Target, pyrrolidone-carboxylate peptidase: MEILVTGFEPFGGETTNPSMELVKALEPQIGEAHIHTAILPVTASGGLQAALQAIEKIGPDAVVCVGQAGGRCAVTVERVAVNVDDFSIPDNEGQQPRNVPIVEGGPDAYLSTLPLEKMVEGMRGAGVPAAISNSAGTYVCNHVMYGVAHYLAQYKPTAKSGFIHIPYLPQQVLDKPDKPSMGLELALRGITAGLEVLAASK

Starting nanobody: ELQLVESGGGLVQAGGSLTVSCAASGRSFVIPNMGWSRQAPGKERELVAVIIRLIKIEYADTVKGRFTISRDNAKNTLYLQMNSLKPEDTAMYYCAAKTFQRPNKLYWGQGTQVTVSG

Structure prediction before any mutation:
């Protein structure tokens, strides 16, 4: 089983991104799955384009995009991507689309095809706080989740895809006492447990 | 709206080489399909070379081995390197694209003239 796992470069003035650090730390094989990795720009077009290029090069059976969700206390597996760009801040190239479709004439939403409940159970079984999230937002993470799902529906409908959000790293919130965080080792353990569940599924 | 602007055309002697380029500008788009077509006077527009699904390259038989299509994804710029040019390669060269965001719309540039003498 070939799994592509993506992370994101830093954005919003930060010097790191927990998803980039996590993806760099992933083992190249988890269970019987071979893990391929990519780091995406935090731009609507660039991030999605890089993800689609990796998909075409690798031909993965599953695509798991990982991103930062500041303010969340747990690893969250996203149920749905919506066909809306509504950026509350500009992306890293200064684009800020407001309430426009990602794909004109595309479906309103794509559900994740990852085994969400089993992945969350596996993460919790490994001692990691985890939950299903019902909104990935309307920023770059949602854009990439929607775009990957739409692309695979057209060109490789047997491939699974979804998105997982992870909290801030502790070093990102040293001066933000009201913001939750999760250590990289714990987030990595959670994502690894989720990938083990995915690798065991068909 | 996506705008496509070709450049680099000109006059070249038979056997010579020329590179034409196409800059994609405007709103930021994902462009999985980009390519070159050409139209000689009195003839129909014909496909020359295309990049499909970001990485798959196809050429017309008449240019295989002589022309190389490539793209710079960071600049959203498409190139056509033309070697061993022949008088029959004389044409207006047009850039075309389809975007991920607007899959039912085909965008065209205004073209750049390539003239091969001798």
């Amino acid at each position: 089983m070939e799994i592509l796992v993506t992370g994101f470069e830093p954005f919003g003035g930060e010097t790191t991104n927990p998803s980039m650090e996590l993806v760099k730390a992933l083992e190249p094989q988890i269970g019987e799955a071979h893990i391929h990795t990519a780091i995406l720009p935090v731009t609507a077009s660039g991030g999605l384009q890089a993800a689609l290029q990796a998909i075409e090069k690798i031909g993965p059976d599953a695509v798991v995009c990982v991103g930062q969700a500041g303010g969340r206390c747990a690893v969250t597996v996203e149920r749905v991507a919506v066909n809306v760009d509504d950026f509350s801040i500009p992306d890293n190239e200064g684009q800020q689309p407001r309430n426009v479709p990602i794909v004109e004439g595309g479906p309103d939403a794509y559900l994740s095809t990852l085994p969400l409940e089993k992945m969350v159970e596996g993460m919790r079984g490994a001692g990691v706080p985890a939950a299903i999230s019902n909104s990935a937002g309307t920023y770059v993470c949602n854009h990439v989740m929607y775009g990957v799902a739409h692309y695979l529906a057209q060109y490789k409908p047997t491939a699974k895809s979804g998105f997982i959000h992870i909290p801030y790293l502790p070093q990102q919130v040293l001066d933000k006492p009201d913001k939750p965080s999760m250590g990289l080792e714990l987030a990595l353990r959670g994502i690894t447990a989720g990938l083990e569940v995915l690798a065991a599924s068909k | 709206e996506l705008q496509l602007v070709e450049s680099g055309g000109g006059l070249v002697q038979a056997g010579g080489s020329l590179t034409v380029s196409c800059a994609a500008s405007g709103r930021s788009f994902v462009i999985p399909n980009m390519g070159w077509s050409r139209q000689a006077p009195g003839k129909e527009r014909e496909l020359v070379a295309v990049i499909i699904r970001l990485i798959k390259i196809e050429y017309a038989d008449t240019v295989k081995g002589r022309f190389t299509i490539s793209r710079d994804n960071a600049k959203n710029t498409l190139y056509l390197q033309m070697n061993s040019l022949k008088p029959e390669d004389t044409a207006m060269y047009y850039c075309a694209a389809k975007t991920f965001q607007r899959p039912n719309k085909l965008y065209w540039g205004q073209g750049t003239q390539v003239t091969v003498s001798g």

Numbering is sequential along each chain. The site spans two target helices, one bearing S45, L48, Q49, L52, Q53 and E56, the other G147, H150, Y151 and Y155, plus a loop containing V103 and E104. The binder's CDR1 and CDR2 lie mainly along the first helix, while CDR3 reaches both helices and the loop. All structures and binding outcomes are computer predictions, not measurements.

The first candidate is F29Y/F100M/P103W. Binder F29 grazes target S45 and Q49, P103 rests on target V103, and F100 nestles among target L48, L52, V103, G147, H150 and Y151. Against the target, the variant is predicted to perform far worse than the starting design. No reliable pose emerges, so contacts cannot explain the loss.

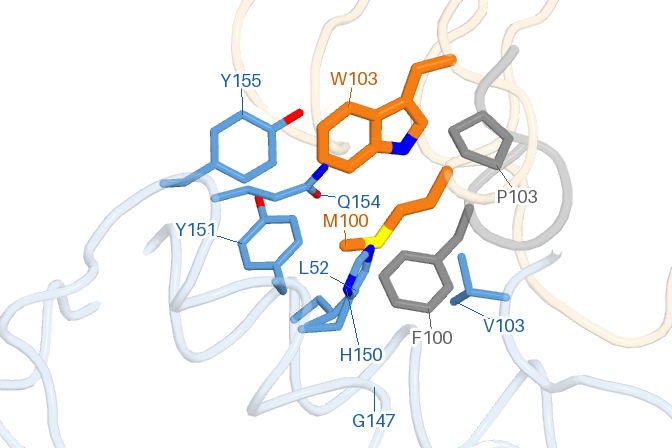
F100M/P103W overlaid on the earlier pose near target V103, H150 and Y151, with old side chains gray, new ones orange and target residues blue. These views use one predicted model apiece and draw its polar contacts as dashes; a bond that most other predictions lack is treated as absent in the text.

L54F changes a CDR2 leucine lying against target Q49, L52 and Q53. Relative to the starting design, it is predicted to bind better, and it is carried forward. The phenylalanine meets the same residues, and its larger ring probably covers this stretch of helix more fully.

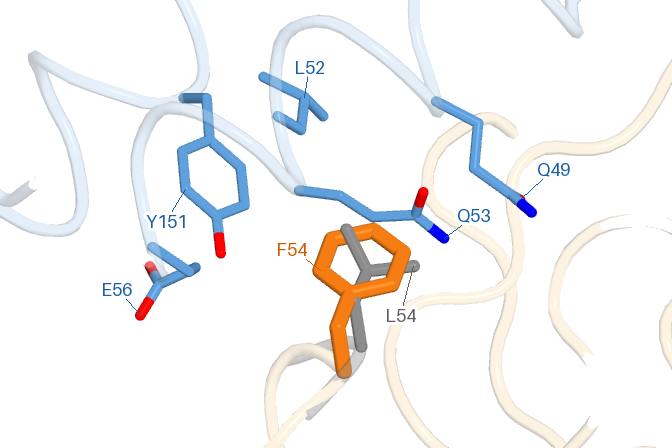
L54F beside target Q49, L52 and Q53.

F100L replaces the CDR3 ring seated between the target helices. Computationally, this candidate binds comparably to the best design so far, and it is not kept. The leucine retains packing only on target L48, while binder F54 gains target Y151, which may offset the lost contacts.

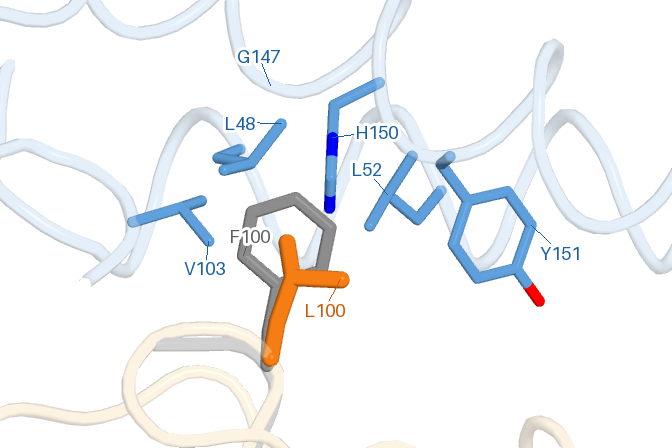
F100L among target L48, L52, H150 and Y151.

V30L/F54L/F100I replaces both of those phenylalanines and enlarges CDR1's V30, which touches target S45, L48 and Q49. Taken as a whole, the variant is expected to bind far less tightly than the best design so far. Binder L30 trades target S45 for L52, L54 loses target Q49, and I100 holds only target H150 and Y151. Undoing L54F plausibly contributes, alongside a less completely filled pocket.

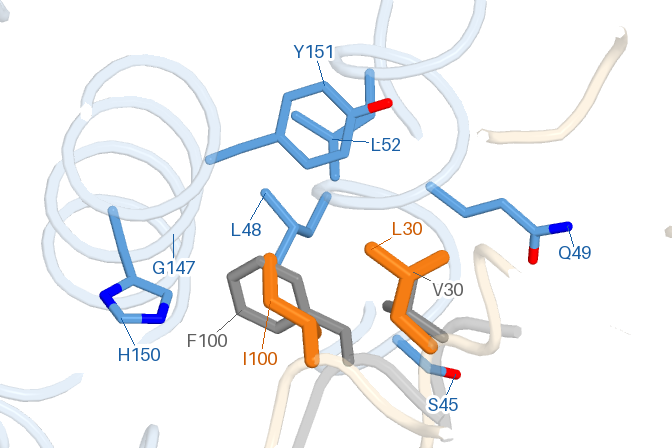
V30L/F100I with target L48, Q49, H150 and Y151.

R102L removes a CDR3 arginine that forms a salt bridge with target E104. In predicted binding, the candidate is severely impaired relative to the best design so far. The pose shifts: binder L102 makes a backbone hydrogen bond with target E104 and lies against G105 and H150, while binder F100 loses target L48 and G147. The rearrangement may matter more than the missing charge.

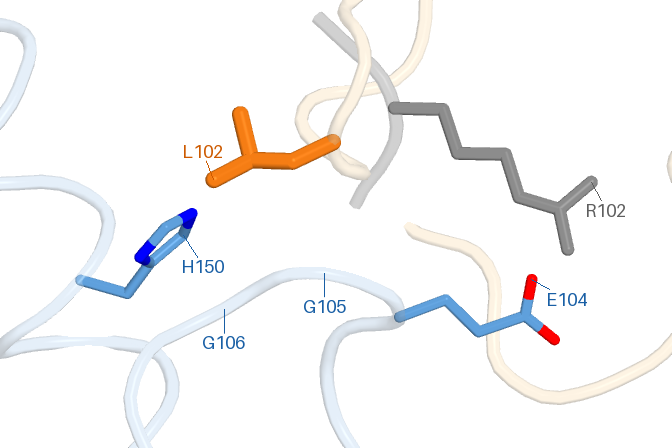
R102L near target E104, G105 and H150, with the old binder overlaid on the new pose.

F29Y adds a hydroxyl to a CDR1 residue that has a backbone hydrogen bond to target S45. Against the target, its modelled performance is on par with the best design so far, and it is not kept. The tyrosine only brushes target S45 and Q49, suggesting that the hydroxyl has little to engage.

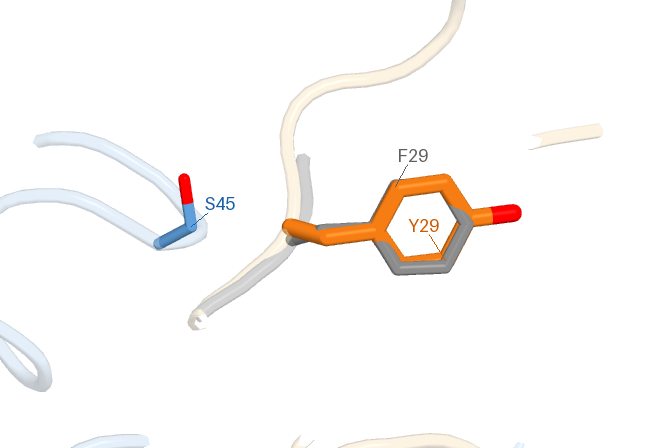
F29Y beside target S45.

S28I/F29S/V30T rewrites the CDR1 stretch facing target S45, L48 and Q49, where binder S28 makes only glancing contact. Relative to the best design so far, it is predicted to bind far worse. The binder cannot be placed with confidence. Polar replacements for F29 and V30 might disturb the loop or its packing, but no edit is isolated.

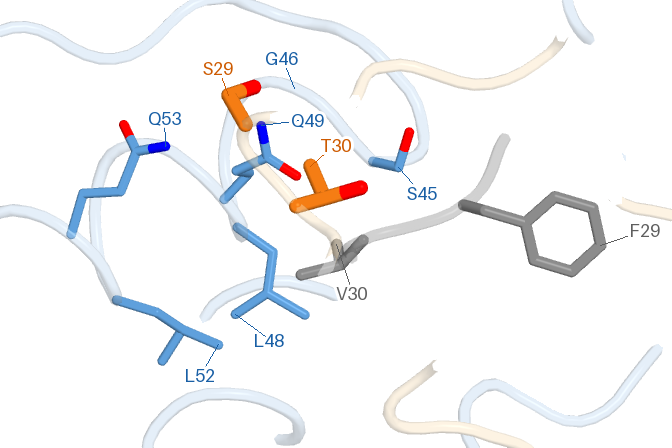
F29S/V30T overlaid on the earlier pose near target S45, L48 and Q49.

F29L/I55T/F100N alters the binder's F29 beside target S45, I55 against target E56, and F100 in the pocket. Computationally, the candidate binds less favorably than the best design so far. All the new side chains make only faint contact, and polar asparagine is probably a poor match for the largely hydrophobic pocket.

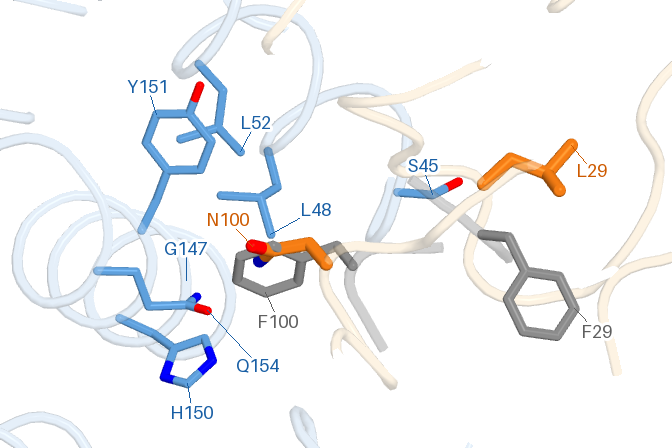
F29L/F100N with target S45, L48, H150 and Y151.

Q101V changes a CDR3 residue whose backbone hydrogen-bonds to that of target E104. Taken alone, the variant is expected to bind about as tightly as the best design so far, and it is not kept. Valine preserves the bond, as is reasonable for an interaction between main-chain atoms.

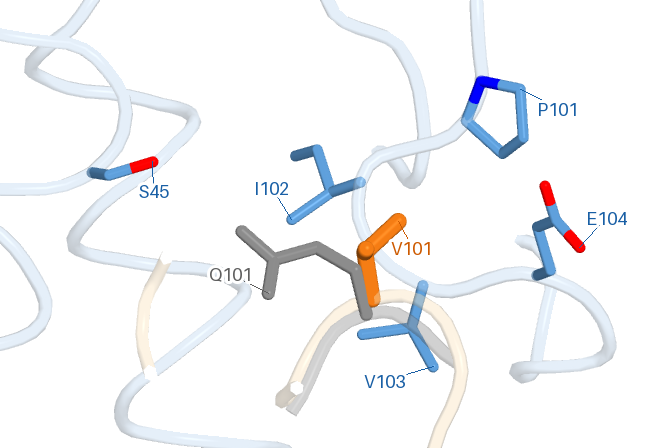
Q101V near target S45, V103 and E104.

R27M/R53P/R102Q removes binder arginines that form salt bridges with target E93, E56 and E104, respectively. Predicted binding is impaired compared with the best design so far. Binder M27 has no steady contact, P53 lies on target Y151 and Y155, and Q102 still touches target E104. Binder F54 also leaves target Q49, L52 and Q53. Lost charge pairing and the displaced CDR2 may both contribute.

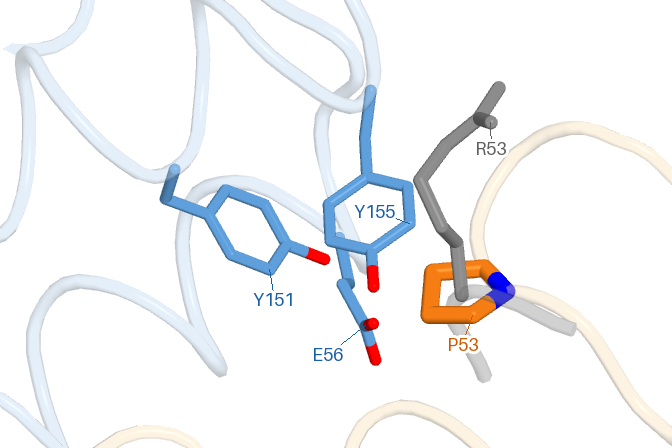
R53P near target E56, Y151 and Y155, with the old binder overlaid on the new pose.

R53H/I55D/F100N changes both CDR2 residues that contact target E56, along with the ring in the pocket. Against the target, the candidate is predicted to perform far worse than the best design so far. It yields no dependable pose. An aspartate near target E56 could be repelled, compounding the effect of a polar residue in the pocket.

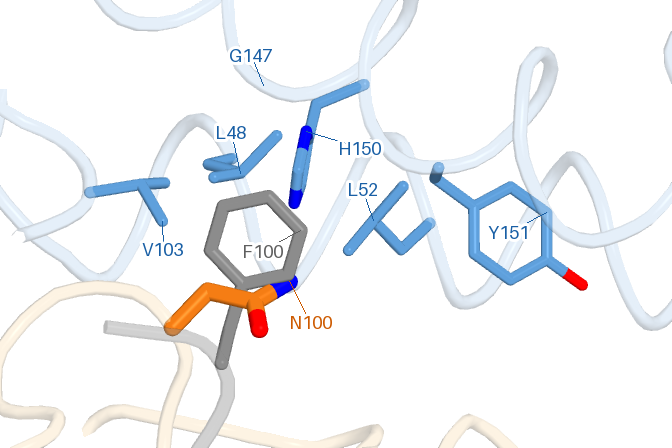
F100N with target L48, L52, H150 and Y151.

R27K/R53Y/Q101K edits the binder's salt-bridge partners for target E93 and E56 and its backbone partner for target E104. Relative to the best design so far, it is expected to bind far worse. Backbone hydrogen bonds persist and Y53 rests on target Y151 and Y155, but both salt bridges disappear and binder F100 loses target Y151. Together these losses offer a plausible explanation.

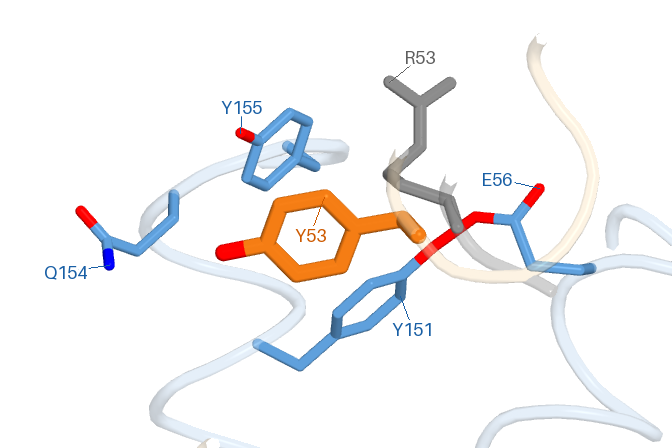
R53Y beside target E56, Y151 and Y155.

F54T/I55Y/F100M replaces the CDR2 pair lying along target Q49 to E56, together with the CDR3 ring between the helices. Computationally, it binds much less favorably than the best design so far. No trustworthy pose is found, though giving up both phenylalanines may remove too much hydrophobic packing.

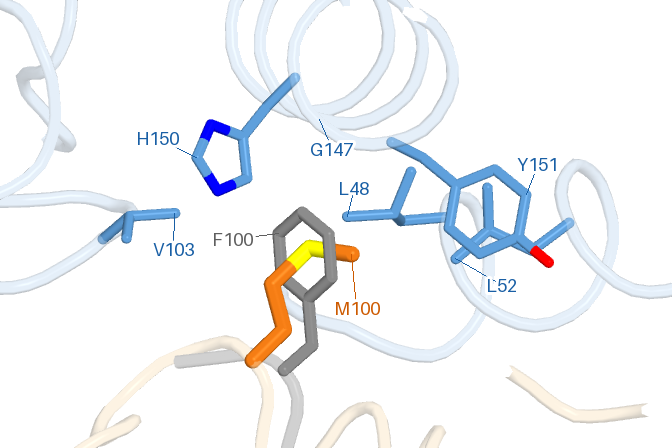
F100M with target L48, L52, H150 and Y151.

P32I/E58K/R102I changes two binder residues without steady target contact and the arginine paired with target E104. Taken as a whole, the variant is expected to bind more tightly than the best design so far, and all three edits are carried forward. Binder I32 grazes target Y155, K58 makes no lasting contact, and I102 lies against target E104. That salt bridge thus appears dispensable here, but the contacts do not explain the gain or single out an edit.

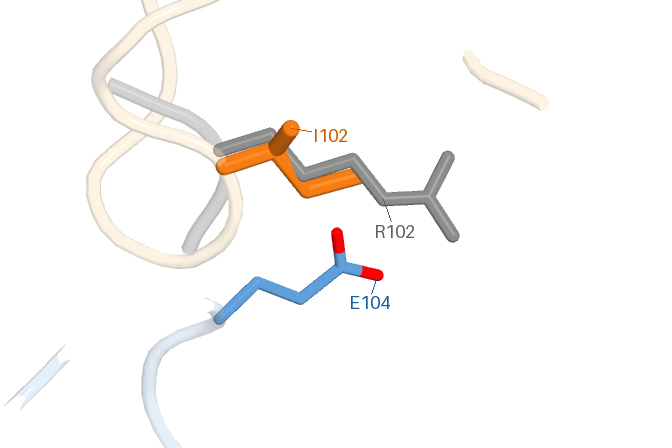
R102I beside target E104.

S28V/F29S/F100L alters binder S28, now joined to target S45 by a backbone hydrogen bond, its lightly touching neighbor F29, and F100 in the pocket. Predicted binding is impaired relative to the best design so far. V28 and S29 only skim target S45, L100 keeps just target H150 and Y151, and CDR3 loses its hold on target E104. Since F100L alone is tolerated in an earlier design, the CDR1 edits or the combination may be responsible.

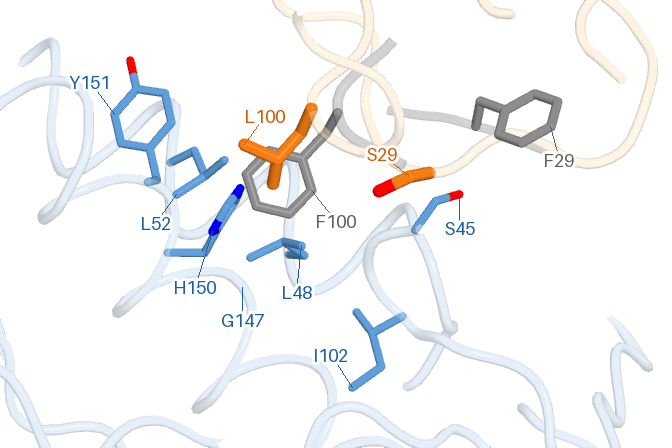
F29S/F100L with target S45, L48, H150 and Y151.

The best design overall carries P32I/L54F/E58K/R102I. It is predicted to bind far better than the start, with moderate confidence in the modelled interface.

Final nanobody: ELQLVESGGGLVQAGGSLTVSCAASGRSFVIINMGWSRQAPGKERELVAVIIRFIKIKYADTVKGRFTISRDNAKNTLYLQMNSLKPEDTAMYYCAAKTFQIPNKLYWGQGTQVTVSG

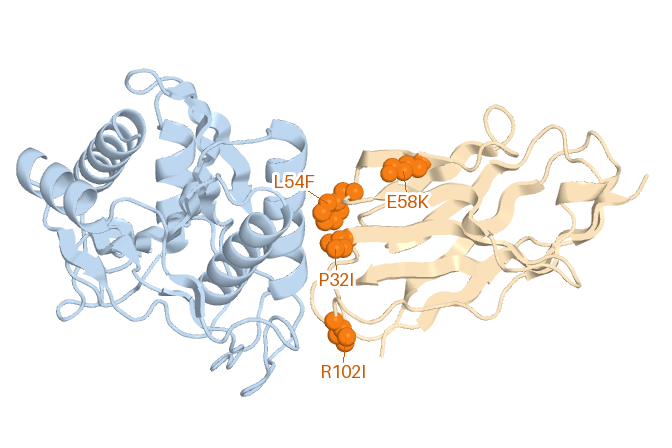
The final complex, with the target pale blue, the binder pale orange and side chains that differ from the start as orange spheres.

The predictions favor a binder that covers the target's helices with hydrophobic side chains: V30 against target L48 and Q49, F54 on target L52 and Q53, and F100 between the helices. Phenylalanine at 54 is the only gain traced to a single edit, and leucine at 100 is tolerated on its own. Binder R53 and I55 supply a salt bridge and packing at target E56, although neither is tested alone. Along the target loop, binder P103 rests on V103, position 101 bonds through its backbone as either glutamine or valine, and position 102 accepts isoleucine in the company of P32I/E58K. The predictions disfavor leucine at 102, as well as combinations that make binder positions 29 and 30 polar, strip the salt bridges to target E56 and E93, or replace F100 while also changing CDR1 or CDR2.